# Side-chain changes in a minibinder against a WYL domain-containing protein

The target was a WYL domain-containing protein from Gammaproteobacteria.

Target sequence: MKDINEVPKNVHDRLEYIEFMLRFRGWVSRSDLTERFELGEAAATRDIRLYREHAEQNLALNQKTKKYEICENKFKPLFAFSIQRALSKLRTSKVAESLGLSEFNGVLNPPRLAYPDVDVLSSVTRAISSSRALKVTYKALVSGKSNKLLYPLAIFDNGIHWYLRAFDPSKKEYRSYVLTRFVSVEIDHDNPVKGEMKLSDHQWNRMVELELVPHPNKRNVRQPDTIAHDFNMEGGKLKLTVRAAVAGYWLRHWNVDCTEDHSLKGFHYQLWLCNHQTLYNVESRSLAPGLSEYQ

Starting binder: NSIDREIRMIIMIIRLLRKLLQAADKMLRKLMKEGGKDSKEKARIVFQIIAKLEQKIGRAPARLFELYQQRREQRRKARQ

The two are predicted to dock like this:
Amino acid sequence: MKDINEVPKNVHDRLEYIEFMLRFRGWVSRSDLTERFELGEAAATRDIRLYREHAEQNLALNQKTKKYEICENKFKPLFAFSIQRALSKLRTSKVAESLGLSEFNGVLNPPRLAYPDVDVLSSVTRAISSSRALKVTYKALVSGKSNKLLYPLAIFDNGIHWYLRAFDPSKKEYRSYVLTRFVSVEIDHDNPVKGEMKLSDHQWNRMVELELVPHPNKRNVRQPDTIAHDFNMEGGKLKLTVRAAVAGYWLRHWNVDCTEDHSLKGFHYQLWLCNHQTLYNVESRSLAPGLSEYQ
Amino acid sequence: NSIDREIRMIIMIIRLLRKLLQAADKMLRKLMKEGGKDSKEKARIVFQIIAKLEQKIGRAPARLFELYQQRREQRRKARQ
Repeated sequence: MKDINEVPKNVHDRLEYIEFMLRFRGWVSRSDLTERFELGEAAATRDIRLYREHAEQNLALNQKTKKYEICENKFKPLFAFSIQRALSKLRTSKVAESLGLSEFNGVLNPPRLAYPDVDVLSSVTRAISSSRALKVTYKALVSGKSNKLLYPLAIFDNGIHWYLRAFDPSKKEYRSYVLTRFVSVEIDHDNPVKGEMKLSDHQWNRMVELELVPHPNKRNVRQPDTIAHDFNMEGGKLKLTVRAAVAGYWLRHWNVDCTEDHSLKGFHYQLWLCNHQTLYNVESRSLAPGLSEYQ
Repeated sequence: NSIDREIRMIIMIIRLLRKLLQAADKMLRKLMKEGGKDSKEKARIVFQIIAKLEQKIGRAPARLFELYQQRREQRRKARQ
């Protein structure tokens, strides 16, 4: 009998899929493997036999349907399977369809409303990876199109847009640029980005600790222990450390009331930033709920 | 050469200022958790120190970029 850790990676991936189907649909069949992985029937039979050798208690063959059904009361997962990975698979329409789930009666998730051009994104990631400057045509909200030379640092997401953090010599500072507004991008292969320049972006390098609690106003949150449960709060508080440059973007994304007096109203403000002083001199703080001109 | 020395000096200053900012920020967090009149006053002083340090480090990107451009120009001329 082969050790599960000694099988080829492609076989290991197929065994994980057997277990995924058992856990999330309640059954698996040979056709699930032959269709998913373009296997012959003999290979699919070997994969199921191998899974059963390691986890016989997890499944039983239903002779009428020829499906291997989950044994719920005896089930012990063979693979570590994170909630993030499970959700990622369920959002894939082909995987959801394989489980018998659809947009109508299964898993529904919102599309993003804005996507950067894949050629723009790939040029930016190569420039970051190779430490090179970018020549960009940028379509700004106020001033319109302009050409920019940018020295890229990193990419971040606010839940709506993707941003490039970069040094802009014309502005003499680091700024955050919306990737959908890059009309064209060219890597300046002869123009290196020095590693020490990245250390000079204080807003990127400064880490701030956010302390989030259930919103204190009963009109926002009637059951604070439910909110504490939702976010797995220790001692009624969720603590996370984020870069100052992104803190305001993420606090807005999370609908966190950042007012000192917890004065924002609405069901969607389930959280309050109780250490509001942590945002002092944070460049992005104006984006945070209750501190911004765009409420 | 003098450009390289100034670049190294600025990088060293950035690293020192960041360490000082980290220490000051940690102290500010402790003082805010303690509360009370004395801790609030000490927090105000630490906050003023943070503001001064951030002002100094905020100028560093522009100056460092100027020095890298000067060094790049110097090296280009040396190849003529």

Every structure and effect on binding described here came from computation rather than experiment.

## Step 1: Gly58Arg and Phe65His

Together, Gly58Arg and Phe65His were predicted to make the binder bind better. In its second helix, Gly58 had lacked a steady partner, whereas Arg58 formed a salt bridge with target Glu283. His65 kept the phenylalanine's packing against target Tyr151 and Pro169, gave up Phe167 and Met197, and hydrogen-bonded to Tyr151. Either new polar contact could have helped. Both changes were kept in the reference, meaning the best design so far, on which each next step was built.

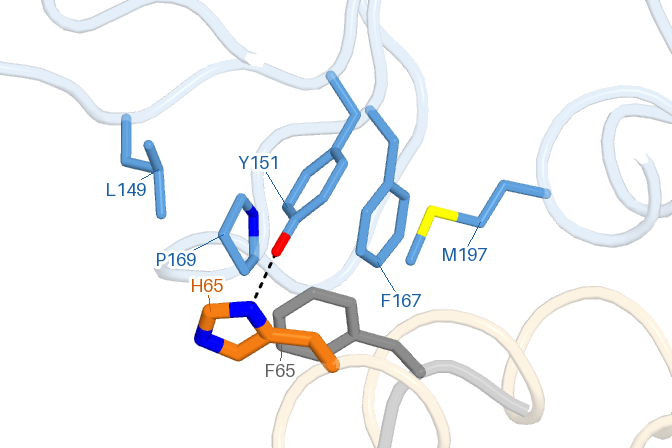
Phe65His near target Tyr151, Phe167, Pro169 and Met197, with the old side chain gray, the new one orange and target residues blue. These views use one predicted model apiece and draw its polar contacts as dashes; the discussion ignores those that don't recur across predictions.

## Step 2: Leu21Lys and Gln69Asp

The Leu21Lys, Gln69Asp variant was predicted to bind far less tightly than the reference. It could not be placed reliably on the target. Leu21, in the binder's first helix, had rested against target His202, while Gln69 only grazed target Tyr151 and Asn191. Putting a charge at a packing position may have hurt, but neither change was tested alone.

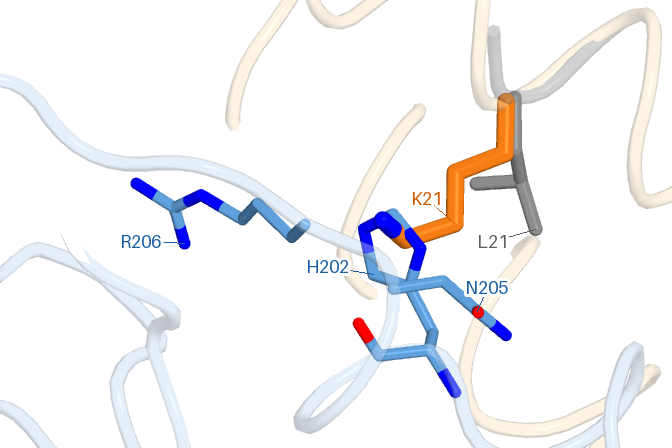
Leu21Lys laid onto the reference pose, near target His202, Asn205 and Arg206.

## Step 3: Glu54Pro

Incorporating Glu54Pro sharply reduced predicted affinity. The glutamate had packed against target His202 and hydrogen-bonded to Gln203. Proline held no steady contact, and contacts shifted elsewhere too. Lacking a backbone amide hydrogen, it may also have disturbed the second helix.

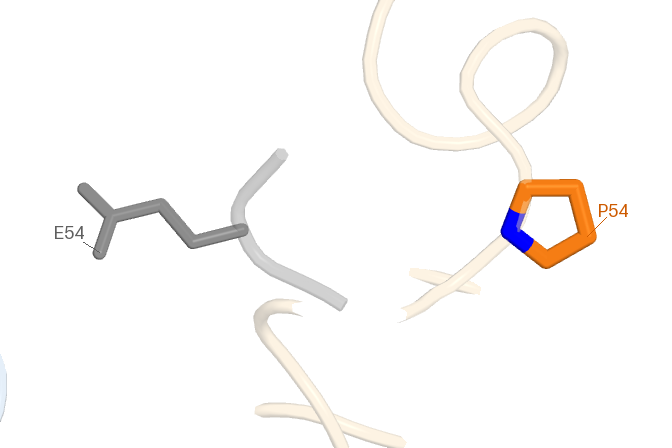
Glu54Pro with the earlier binder laid onto the new pose, where no target residue is near enough to draw.

## Step 4: Arg44Lys and Glu54Asp

Arg44Lys with Glu54Asp made the modelled binding better. Lys44 only brushed target Gln277, as arginine had. Asp54 retained the contacts with target His202 and Gln203 and still lay near the like-charged Glu283. Elsewhere, binder Arg58 gained packing against target Tyr174, while binder Arg29 left target Glu209. These small differences did not clearly explain the gain. Both changes were carried forward.

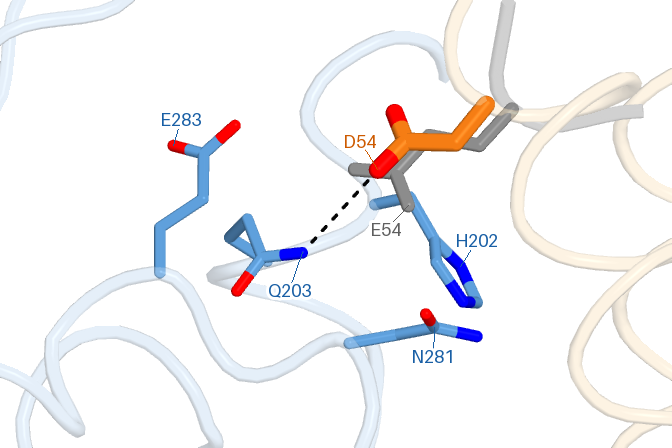
Glu54Asp beside target His202, Gln203, Asn281 and Glu283.

## Step 5: Ile50Met

The Ile50Met variant was computed to bind less tightly than the reference. In the second helix, isoleucine had made only glancing contact with target His202 and Asn281, and the longer methionine reached Arg206. Ordering a flexible side chain may have cost more than that contact returned.

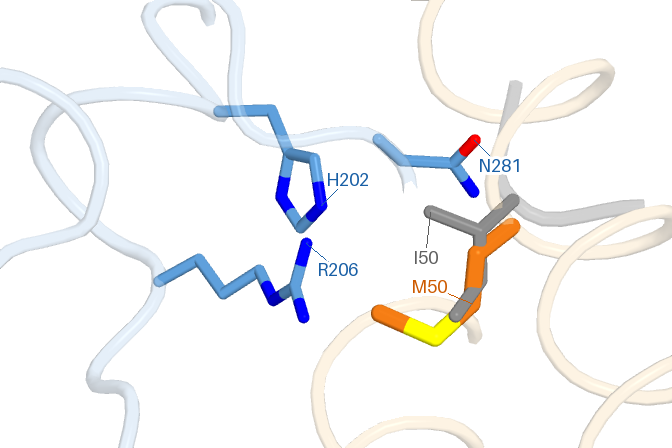
Ile50Met with target His202, Arg206 and Asn281.

## Step 6: Ala51His and Pro61Ile

Introducing Ala51His and Pro61Ile greatly lowered expected affinity, and no dependable binding pose emerged. Ala51 had scarcely met target Asn281, but Pro61 had nestled against target Phe167, Tyr174 and Ser200. Both replacements were bulkier, so either could have crowded the interface.

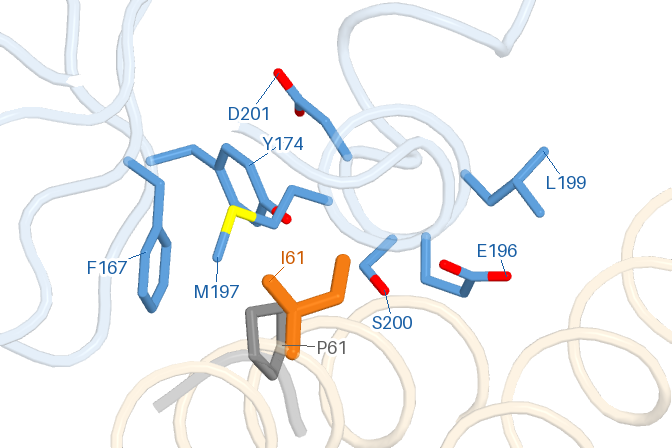
Pro61Ile laid onto the reference pose, near target Phe167, Tyr174, Met197 and Ser200.

## Step 7: Leu28Phe

Leu28Phe was predicted to make binding much worse. This first-helix leucine had only skimmed target Arg206, and the new ring packed against Tyr280. However, binder Met32 lost target Thr278, and binder Phe47 lost both its packing with target Gln277 and its backbone hydrogen bond to Asn281. The ring apparently won its contact by displacing its neighbors.

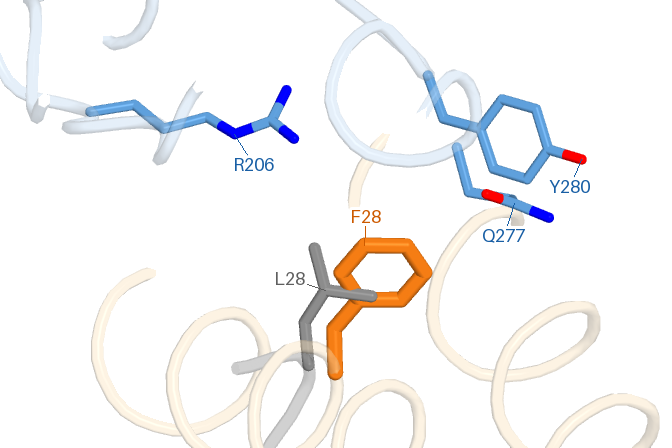
Leu28Phe among target Arg206, Gln277 and Tyr280.

## Step 8: Lys40Asn and Pro61Met

The variant carrying Lys40Asn and Pro61Met was modelled as binding far more weakly than the reference. Position 40 lost its faint contact with target Gln277. Met61 kept target Phe167 but traded Tyr174 and Ser200 for Glu196 and Met197, and packing was lost elsewhere on both binder helices. A poorer fit at 61 was plausible, though not isolated.

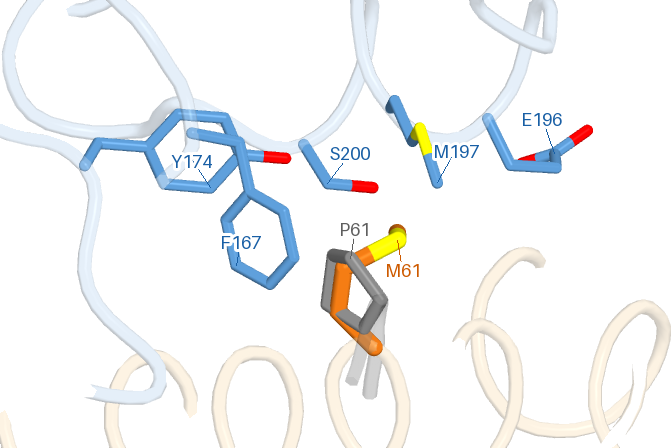
Pro61Met with target Phe167, Tyr174, Glu196, Met197 and Ser200.

## Step 9: Phe47Ser and Pro61Gln

Incorporating Phe47Ser and Pro61Gln reduced computed affinity. Phe47 had lain against target Gln277, Tyr280 and Asn281, whereas serine hardly reached the latter two. Gln61 hydrogen-bonded to target Ser200 and the Glu196 backbone but lost Tyr174, and binder Asp54 lost its bond to target Gln203. The new hydrogen bonds seemingly did not repay the combined losses.

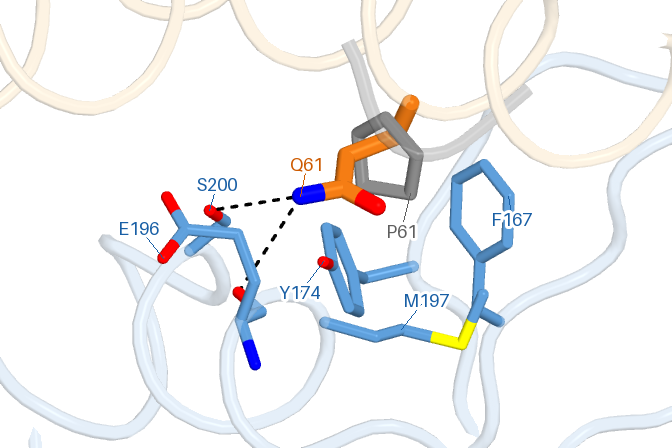
Pro61Gln with target Phe167, Tyr174, Glu196, Met197 and Ser200.

## Step 10: Arg59Asn

Arg59Asn made predicted binding much worse. Arginine had only brushed target Lys172, and asparagine found no steady partner. The adjacent binder Arg58 came away from target Tyr174. Asparagine's low helix propensity may have mattered, since the contacts alone did not explain so large a drop.

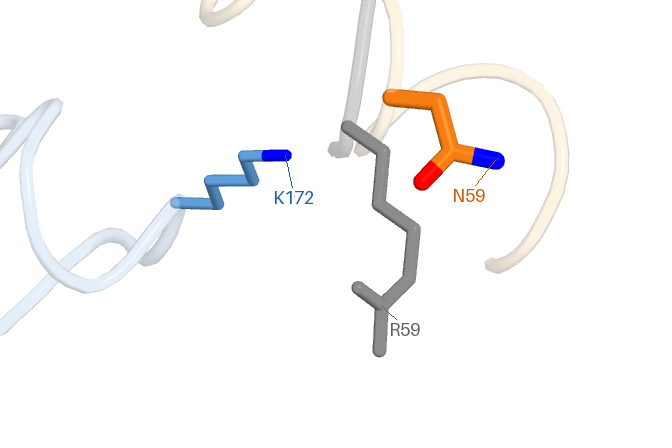
Arg59Asn near target Lys172.

## Step 11: Asp25Glu

The Asp25Glu variant was expected to bind less tightly than the reference. From the first helix, aspartate had barely reached target His202 and Arg206. Glutamate packed against both, with a hydrogen bond to the histidine and a salt bridge to the arginine. Meanwhile, binder Met32 and Phe47 lost target Thr278 and Gln277 respectively, which may have outweighed the local gain.

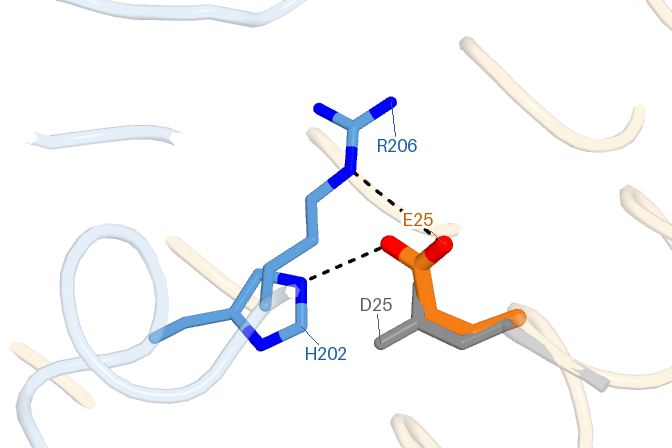
Asp25Glu beside target His202 and Arg206.

## Step 12: Leu28Trp and Phe47His

Adding Leu28Trp and Phe47His lowered modelled affinity. Unlike leucine, Trp28 lay against target Gln277 and Thr278. His47 kept target Tyr280 and Asn281 and added a hydrogen bond to the latter, but lost Gln277. As with Leu28Phe, binder Met32 lost target Thr278, suggesting crowding at 28, although His47 could have contributed.

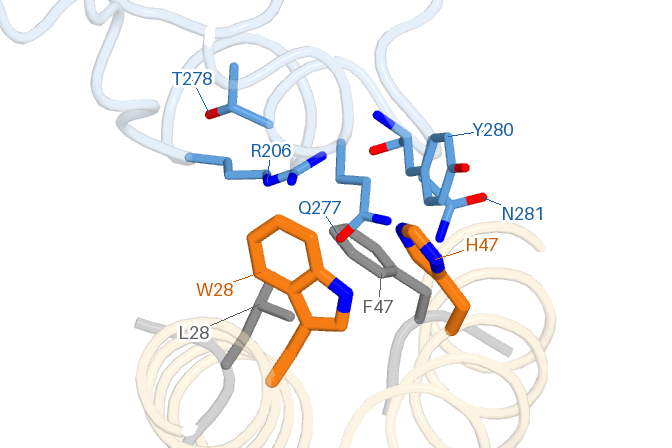
Leu28Trp and Phe47His with target Gln277, Thr278, Tyr280 and Asn281.

## Step 13: Ile14Phe and Leu21His

Ile14Phe with Leu21His made computed binding far worse, leaving no trustworthy pose. These first-helix positions had packed against target Glu196 and His202 respectively, and rings may have fitted poorly there. Both replacements of Leu21 had now ended this way, though each came with another change.

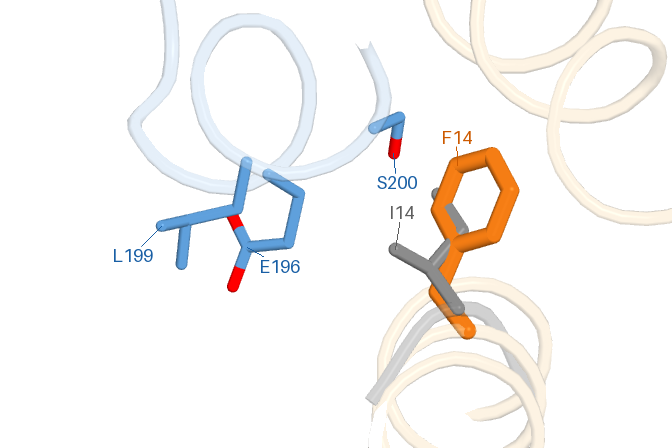
Ile14Phe laid onto the reference pose, near target Glu196, Leu199 and Ser200.

## Step 14: Pro61Tyr

The Pro61Tyr variant was predicted to bind much less tightly than the reference, and its placement was uncertain. This time position 61 was changed alone. Proline's compact ring often packs well against aromatics such as target Phe167 and Tyr174, and tyrosine was probably too large for that space.

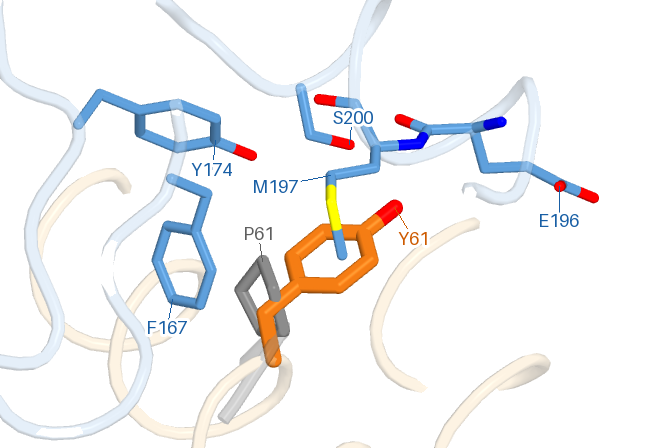
Pro61Tyr laid onto the reference pose, near target Phe167, Tyr174 and Ser200.

## Step 15: Ile57Phe

Incorporating Ile57Phe cut expected affinity steeply. Isoleucine had sat against target Ser200, and phenylalanine extended to His202 as well. Binder Asp54 lost its own packing there, while binder Ile14 and Arg18 lost target Glu196 and Asn205. The ring likely competed for an occupied surface.

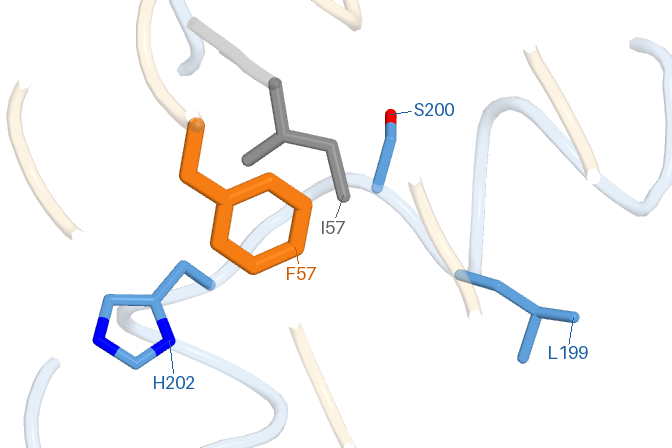
Ile57Phe beside target Leu199, Ser200 and His202.

## Step 16: Phe47Ala

Phe47Ala was predicted to make the binder bind better. Alanine gave up packing with target Gln277 and Asn281 but retained Tyr280 and the backbone hydrogen bond to Asn281. Binder Lys44 now also reached target Tyr280, and binder Asp25 formed a salt bridge with target Arg206. Removing the ring may have let the helices settle more comfortably. The bridge alone was an unlikely explanation, having also appeared in poorer variants. Ala47 joined the reference.

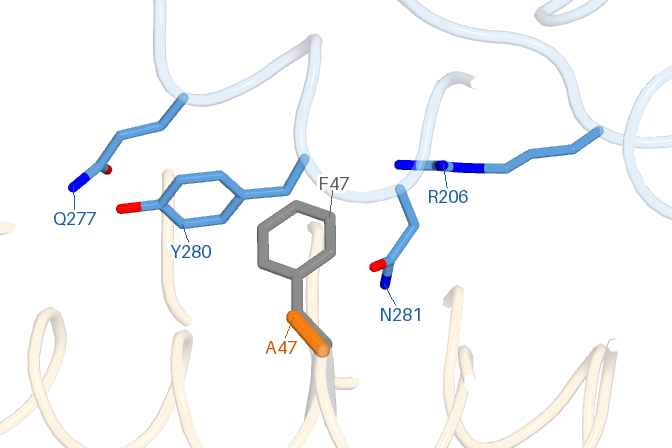
Phe47Ala with target Arg206, Gln277, Tyr280 and Asn281.

## Step 17: Lys30Arg

The Lys30Arg variant was computed to bind about as tightly as the reference. Neither side chain made steady target contact from this first-helix position, and the charge was unchanged. Lys30 stayed.

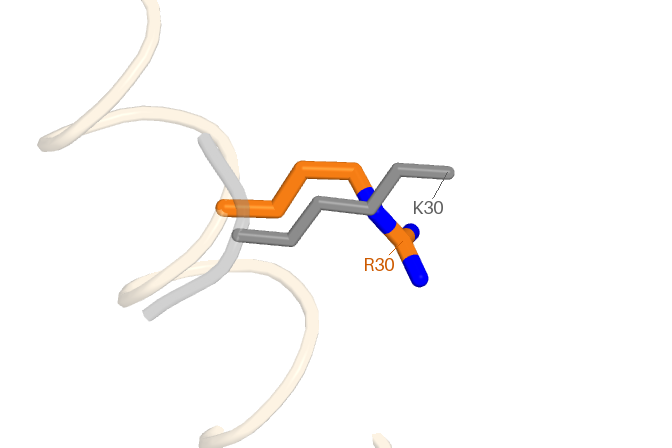
Lys30Arg, with no target residue near enough to draw.

## The design with Arg44Lys, Phe47Ala, Glu54Asp, Gly58Arg and Phe65His

The best design combined steps 1, 4 and 16. It was predicted to bind far better than the start, with a confidently modelled interface.

Final binder: NSIDREIRMIIMIIRLLRKLLQAADKMLRKLMKEGGKDSKEKAKIVAQIIAKLDQKIRRAPARLHELYQQRREQRRKARQ

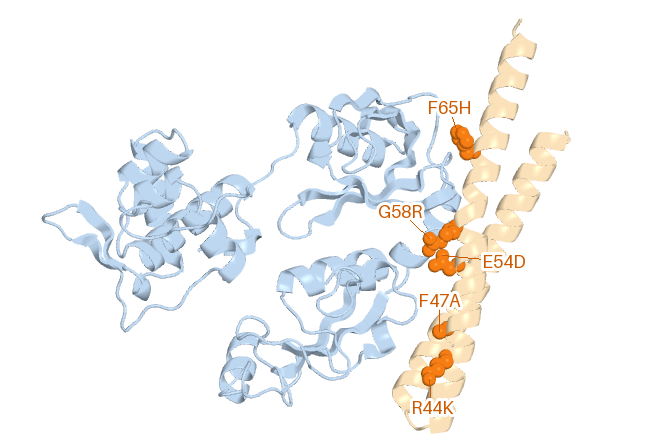
The final complex, with the target pale blue, the binder pale orange and side chains that differ from the start as orange spheres.

## What the predictions favored

On the binder's second helix, the predictions favored compact proline at 61 against target Phe167, Met197 and Ser200, isoleucine at 57 against Ser200, and small, nonpolar alanine at 47 against Tyr280. The favored polar contacts, each from a paired change, were Arg58 to target Glu283, His65 to target Tyr151, and Asp54 to target Gln203.

The binder's first helix supplied aliphatic packing: Ile11 and Ile14 on target Glu196, Leu21 on target His202, and Met32 on target Gln277 and Thr278. Binder Arg15 and Asp25 complemented the charges of target Glu196 and Arg206.

The predictions disfavored aromatic bulk at binder positions 28, 57 and 61, longer side chains at 25 and 50, and poor helix formers at 54 and 59. They generally went against a new contact that came at the expense of neighboring packing.